Target, a RES domain protein from Acidobacteriaceae: MVDILWRISNYDTLDGLGGERADGRWHTAERGKRIAYLAESPALAILETLVNLKGSADLLPDTFQLLEIVMEREIAIGEAPKLASGWESALTRTQAIGDKWLLGRESALLKVPAAVAPYSFNYLLNPLAPDAGHLKVRRAERVAYDRRLFRLLSR

Starting design, a 67-residue minibinder: GLSDKEYEEIFEEVYKANKGLQKEFDKLKTFEVKKAFVQSLLKRSGGDLKKATKKDLKRAYFDAFDI

Here is the predicted structure of the unmutated complex.
């Protein structure tokens, strides 16, 4: 069972307002929808940020804010259904899974596989679920990206 | 606070003023993400878009998607 979750965001809250702004792998954008994507580790959070630059390394900020998120009380954690091979490119399917989970308020967290790395997991947060308030941002730290990442992305 | 129309007008002004970033700004497709971008940009520039830097633009763009 994971005890600490990680998120890169300049907002130090878990209100999930990004969910209405743009589609993600596991949700479709909708006014009033709330979702936050949390990673099982800081390294995974960094990878997810880099692969989701929306097409421009030139817009990557020089630093990021890393949120350390703790479960202060027991939290319901669901698991995504088993996915067929090729699921990483089947966005309609993964979005349907997440949207159904959000609508039903089935759990505060949903454990999902990371598309960017095997054997790695992200946790979707539904801020509107009953026990979502048991999650807290314990620490927010401003960190510089390793310079080698900029060189790699500029190629 | 600003009206929805005012947010759209500000976004369009920023879009036109930053031709080198229009391809990236085209990815801000919904009203909600454009509003989030403008809100972040205004906050980071102290309410004065003439003072907004390229660093402010980068951070506002990143903030707009916040997923």
């Amino acid at each position: 069972m994971v005890d600490i979750l990680w998120r890169i965001s300049n907002y130090d809250t878990l209100d999930g307002l990004g969910g209405e702004r743009a589609d993600g792998r596991w949700h479709t954008a909708e006014r009033g929808k709330r979702i936050a994507y949390l990673a099982e580790s800081p390294a995974l959070a960094i990878l997810e940020t880099l692969v989701n630059l929306k097409g421009s390394a030139d817009l990557l900020p020089d630093t990021f804010q890393l949120l350390e998120i703790v479960m202060e009380r027991e939290i319901a954690i669901g698991e995504a259904p088993k996915l067929a091979s090729g699921w990483e490119s089947a966005l309609t399917r993964t979005q349907a899974i997440g949207d159904k989970w959000l609508l039903g308020r089935e759990s505060a967290l949903l454990k999902v596989p990371a598309a960017v790395a095997p054997y790695s997991f992200n946790y979707l947060l539904n801020p509107l679920a009953p026990d979502a308030g048991h999650l807290k941002v314990r620490r927010a730290e401003r960190v510089a990206y390793d310079r080698r990442l900029f060189r790699l992305l500029s190629r | 606070g600003l009206s929805d129309k005012e947010y759209e007008e500000i976004f369009e002004e920023v879009y036109k003023a930053n031709k080198g970033l229009q391809k990236e700004f085209d990815k801000l497709k919904t009203f909600e993400v454009k509003k989030a971008f403008v809100q972040s940009l205004l906050k980071r520039s102290g309410g004065d878009l003439k003072k907004a830097t390229k660093k402010d633009l980068k951070r506002a763009y990143f903030d707009a998607f916040d997923i």

The site spans the target's strand and loop from R7 to Y11, the region around R21, the strand residue Y37, and a stretch from K54 to T63 that includes the nonpolar L59 and P61. The binder meets it with helices 2, 3 and 4 and a short C-terminal tail. All structures and binding outcomes here are computed, and none has experimental backing. Each variant is made from, and compared with, the best design so far, called the parent.

The first variant changes E to W at position 24, E to K at 32, K to F at 58 and I to D at 67. In the parent, E24 and K58 touch target L59, E32 forms a salt bridge with target R31, and I67 rests on target H27 and Y37. Predicted affinity decreases sharply, and no reliable binding pose emerges. Lost charge pairing and nonpolar contact could both contribute.

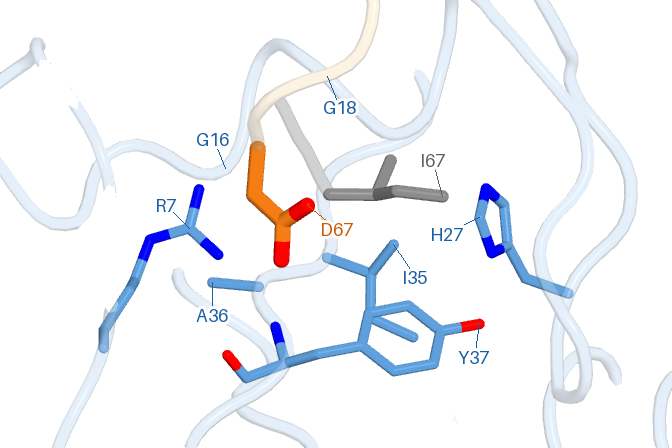
I to D at position 67 near target R7, H27 and Y37, with the old side chain gray, the new one orange and target residues blue. Dashes in these pictures mark polar contacts in a single prediction; the text goes by what most predictions agree on, which may be fewer bonds.

The next variant changes T to K at position 30, F to S at 31, V to W at 33 and F to V at 62. Binder T30 and V33 contact target R21, F31 grazes target R31, and F62 lies against target I8, T49 and P61. Under these edits, modelled affinity moves upward, and the variant becomes the parent. W33 covers target R21 and A22 and hydrogen-bonds to the R21 backbone, while V62 keeps only P61, and K30 and S31 make little or no contact. The broad indole may help, but its effect is not isolated.

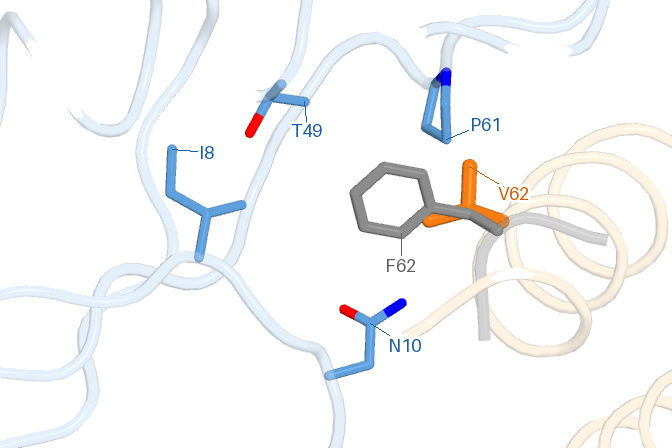
F to V at position 62, with target I8, T49 and P61.

L to A at position 21 comes with D to Q at 63, A to E at 64 and I to T at 67. Binder L21 touches target L59, D63 hydrogen-bonds to target N10 and R21, A64 skims R21, and I67 meets target A22 and Y37. The predicted effect on binding is a large reduction, without a dependable pose. Trimming nonpolar side chains and disturbing the polar fit at N10 are plausible causes.

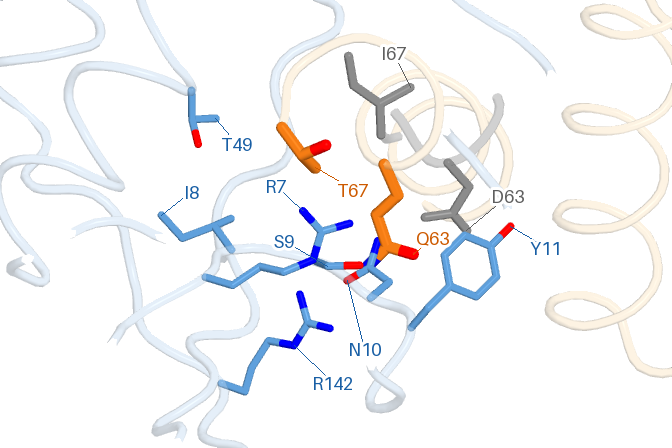
I to T at position 67 and D to Q at 63, with target R7, N10 and Y11.

Another variant changes E to D at position 24, Y to D at 61, A to S at 64 and I to L at 67. Binder E24 hydrogen-bonds to target S56, Y61 lies on target G55 and L59, and A64 and I67 sit as before. Computed affinity falls steeply, and the binder cannot be placed with confidence. Putting a carboxylate where an aromatic ring met L59 may account for part of the loss.

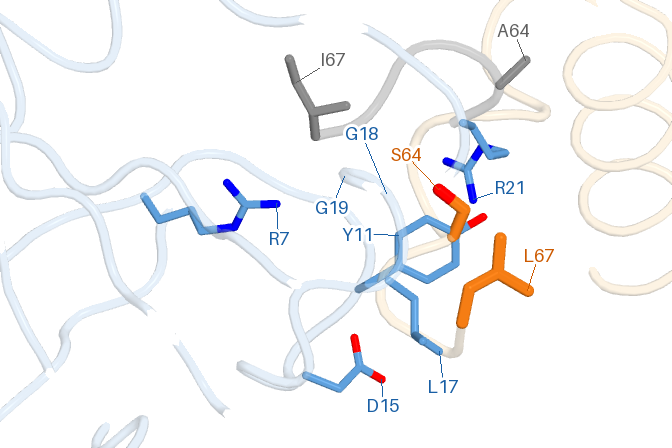
I to L at position 67 and A to S at 64, with target R7, G18 and R21.

Next come E to Y at position 24, K to D at 27, E to R at 32 and R to N at 59. The old side chains contact target S56, K54, R21 and T63, respectively, and binder R59 also lies against target P61 and R142. Expected affinity moves downward. Y24 hydrogen-bonds to target S56 and D58, R32 to the target R21 backbone, and N59 to target N10. D27 cannot donate lysine's hydrogen bond to the target K54 backbone, a loss that may offset these additions.

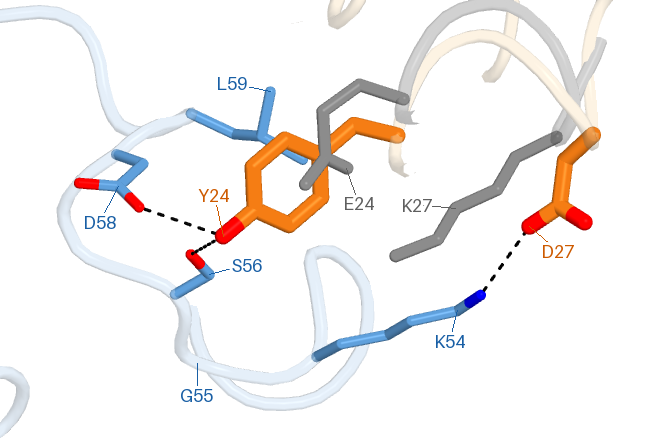
E to Y at position 24 and K to D at 27, with target K54, S56 and D58.

E to K at position 32 is combined with R to Y at 44, R to N at 59 and D to N at 66. Binder E32 touches target R21, R44 brushes target N10, and R59 bonds to target T63. D66 forms a salt bridge with target R7 and hydrogen-bonds to target S9. The effect on modelled binding is a large reduction, leaving the pose uncertain. Asparagine keeps aspartate's size but lacks its charge, so the R7 pairing is a likely casualty.

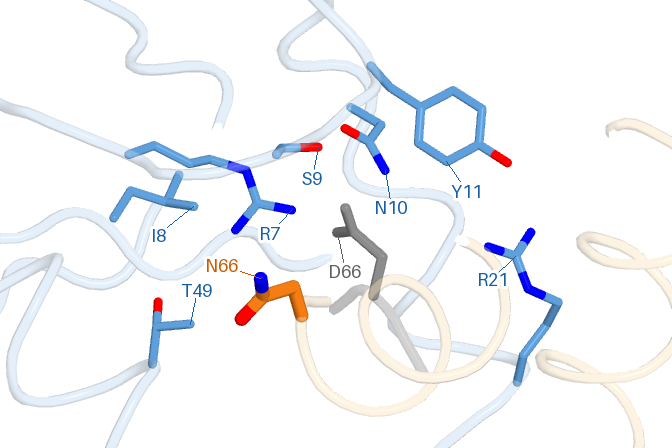
D to N at position 66, with target R7, S9 and Y11.

A single edit, W to L at position 33, replaces the helix 3 ring that covers target R21 and A22. Predicted affinity is roughly maintained, and the parent stays. L33 only grazes R21 and lacks the hydrogen bond to its backbone, suggesting that the indole's extra contacts add little.

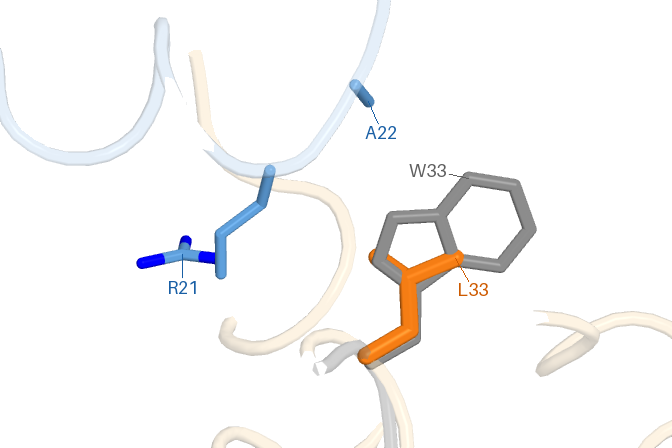
W to L at position 33, with target R21 and A22.

The following variant changes E to L at position 24, W to V at 33, F to N at 65 and D to N at 66. The old residues engage target S56, R21, K54 and R7, respectively. Computed affinity moves far downward, with no credible pose. Neutralizing D66 is again a suspect, alongside the loss of E24's hydrogen bonding and of the F65 ring against target K54.

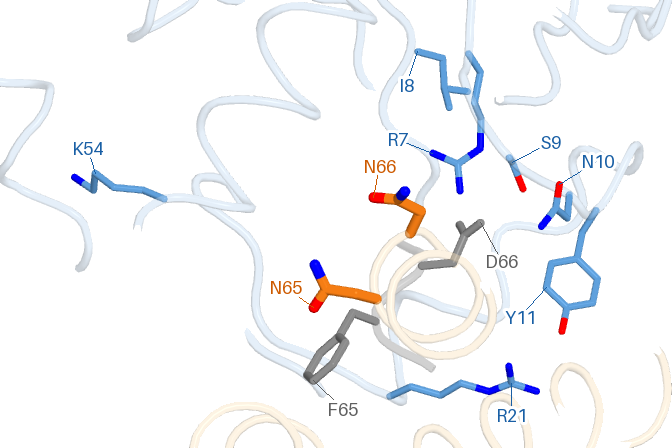
D to N at position 66 and F to N at 65, with target R7, S9 and K54.

E to L at position 24 now accompanies E to P at 32, L to I at 42 and D to E at 63. Binder E24 bonds to target S56, E32 touches target R21, and D63 fits against target N10 and Y11, while L42 has no stable target contact. The predicted effect is a large reduction in binding, and the pose is unresolved. Proline may disturb helix 3, and glutamate may be too long for position 63.

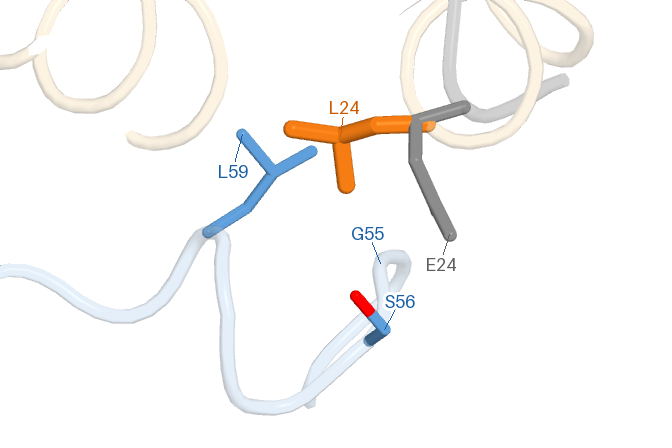
E to L at position 24, with target G55, S56 and L59.

K to F at position 58 is then tested alone. This helix 4 lysine lies along target L59 and P61 and hydrogen-bonds to the backbone of target D58. Modelled affinity decreases greatly, and no trustworthy pose remains. A rigid, bulky ring probably fits poorly where a flexible chain can follow the nonpolar surface and still offer a charged tip.

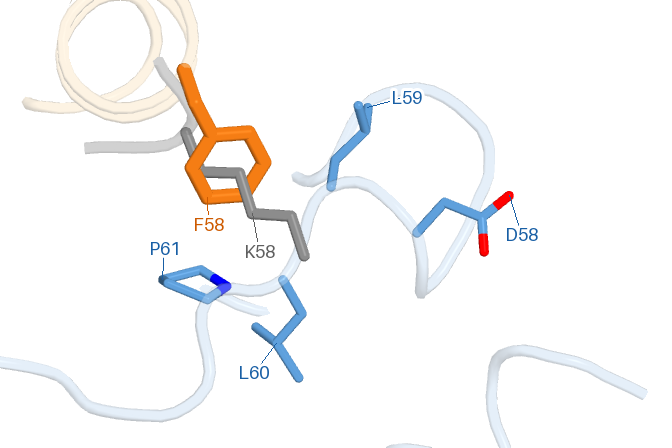
K to F at position 58, with target D58, L59 and P61.

A further variant changes R to N at position 44, R to T at 59, D to V at 63 and D to W at 66. Binder R44 skims target N10 and R59 bonds to target T63, while the aspartates engage target R7, S9, N10 and Y11. Expected affinity drops far below the parent's, without a reliable pose. Hydrophobic replacements for both aspartates likely leave this polar patch short of partners.

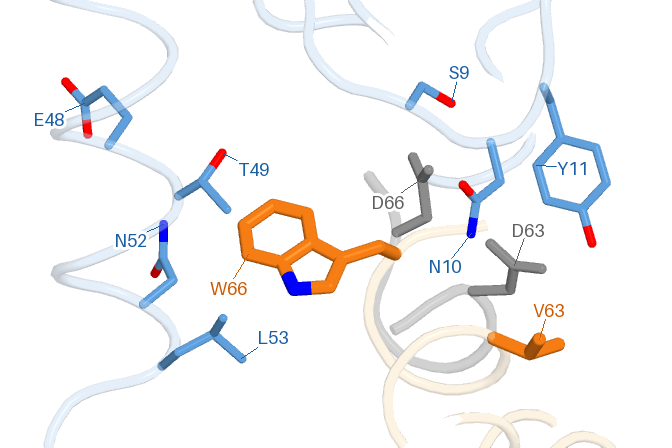
D to W at position 66 and D to V at 63, with target S9, N10 and Y11.

Q to E at position 22 joins E to R at 32, R to Y at 44 and R to N at 59. Binder Q22 has no lasting target contact, and the others meet target R21, N10 (lightly) and T63, respectively. The computed effect on binding is a reduction. R32 gains a salt bridge with target D23 and Y44 a hydrogen bond to N10. However, N59 makes little contact, W33 leaves target R21 and D66 leaves target Y11, which may outweigh the gains.

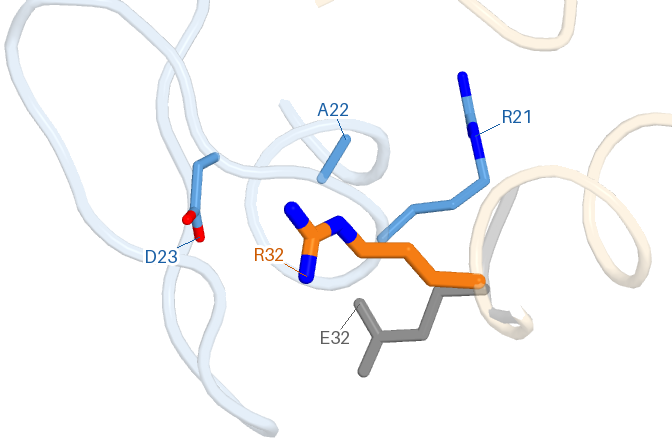
E to R at position 32, with target R21, A22 and D23.

K to E at position 55 reverses the charge of a helix 4 residue that makes no consistent target contact. Predicted affinity increases, and this variant becomes the parent. E55 settles against target P61 and D62 and hydrogen-bonds to the D62 backbone, while binder K58 adds contact with target L60. The closer fit apparently outweighs repulsion from the D62 carboxylate.

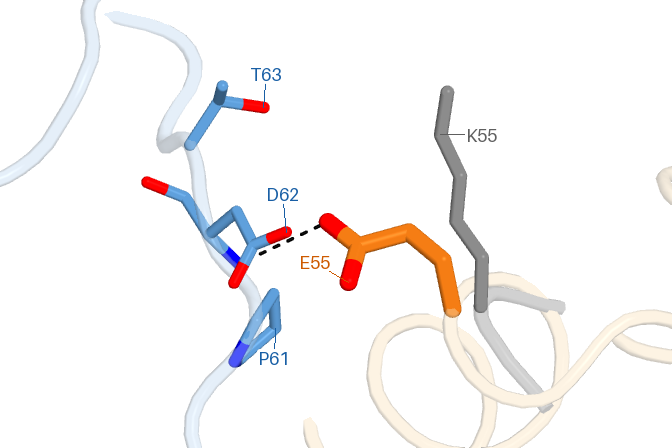
K to E at position 55, with target P61, D62 and T63.

V to F at position 62 restores the starting residue where valine touches only target P61. Under this edit, modelled affinity moves downward. The ring also reaches target T49 and L53, and binder A64 gains a backbone hydrogen bond to target R21, but binder K58 loses its bond to target D58. The added bulk may shift helix 4 unfavorably despite the wider contact.

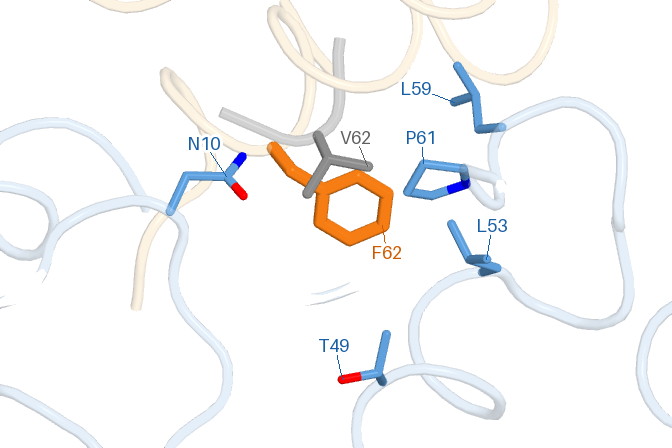
V to F at position 62, with target T49, L53 and P61.

V to F at position 62 is also tried with K to T at 30, W to L at 33 and R to N at 59. In the parent, V62 touches target P61, K30 grazes target R21, W33 bonds to that residue's backbone, and R59 bonds to target T63 beside the positive R142. The predicted effect on binding is an improvement, and all four edits are carried forward. N59 hydrogen-bonds to target N10, F62 now meets target I8, L33 rests on R21, and T30 makes no steady contact. Binder I67 gains a backbone-to-backbone hydrogen bond with target Y37, although K58 again loses its bond to target D58. Relief of repulsion from R142 may help, but N59 and F62 each appear in poorer variants, so the benefit seems to depend on the combination.

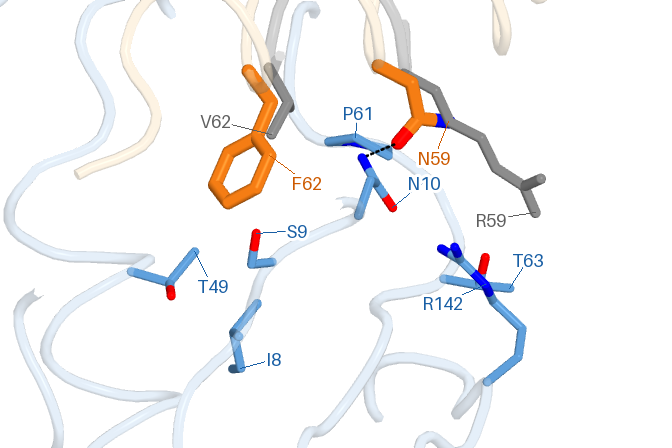
R to N at position 59 and V to F at 62, with target I8, N10, P61 and R142.

D to Y at position 66 replaces the tail carboxylate that pairs with target R7 and hydrogen-bonds to target S9. Computed affinity decreases sharply. Y66 bonds to S9 through its backbone, but the salt bridge is gone, and binder I67 loses contact with target G18 and H27. The small acid probably anchors the tail.

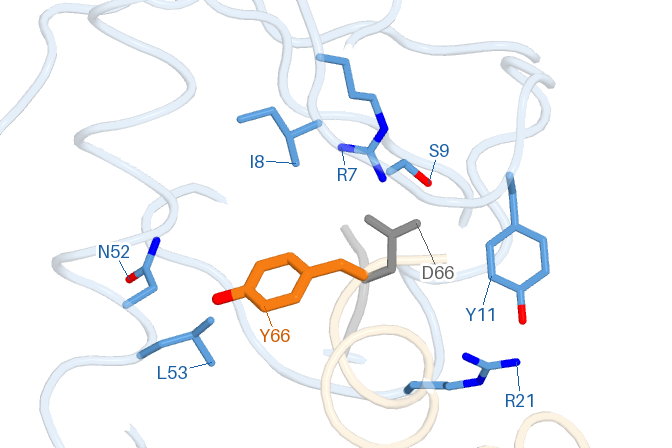
D to Y at position 66, with target R7, S9 and Y11.

The best design overall has a confidently modelled interface and far better predicted binding than the start. Its net edits are F to S at position 31, V to L at 33, K to E at 55 and R to N at 59.

Final sequence: GLSDKEYEEIFEEVYKANKGLQKEFDKLKTSELKKAFVQSLLKRSGGDLKKATKEDLKNAYFDAFDI

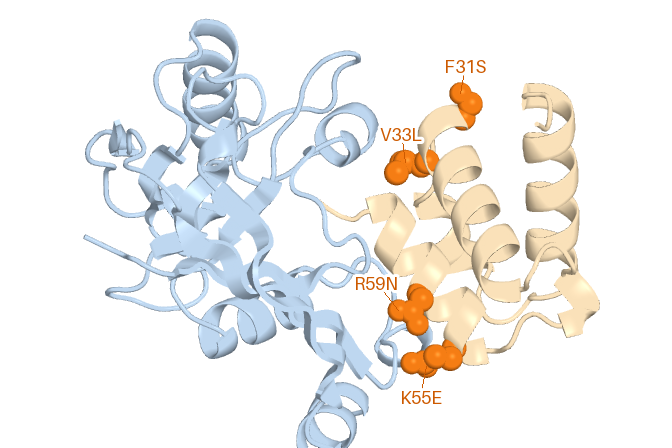
The final complex, with the target pale blue, the binder pale orange and side chains that differ from the start as orange spheres.

The predictions favor an interface carried by the binder's helix 4 and tail. Single edits give the clearest support to glutamate at 55 against the target D62 backbone, lysine at 58 along target L59 to P61, and aspartate at 66 paired with target R7. Combined edits suggest, less firmly, keeping D63 at target N10, aromatic residues at 61 and 65 near target K54, and I67 against target Y37. They also favor the helix 2 hydrogen bonds from E24 to target S56 and from K27 to target K54.

Either leucine or tryptophan serves at position 33 beside target R21. Asparagine at 59 and phenylalanine at 62 are favored together with T30 and L33, though that phenylalanine alone lowers predicted affinity. The main things to avoid are phenylalanine at 58, loss of the negative charge at 66 and, more tentatively, replacement of D63 or I67.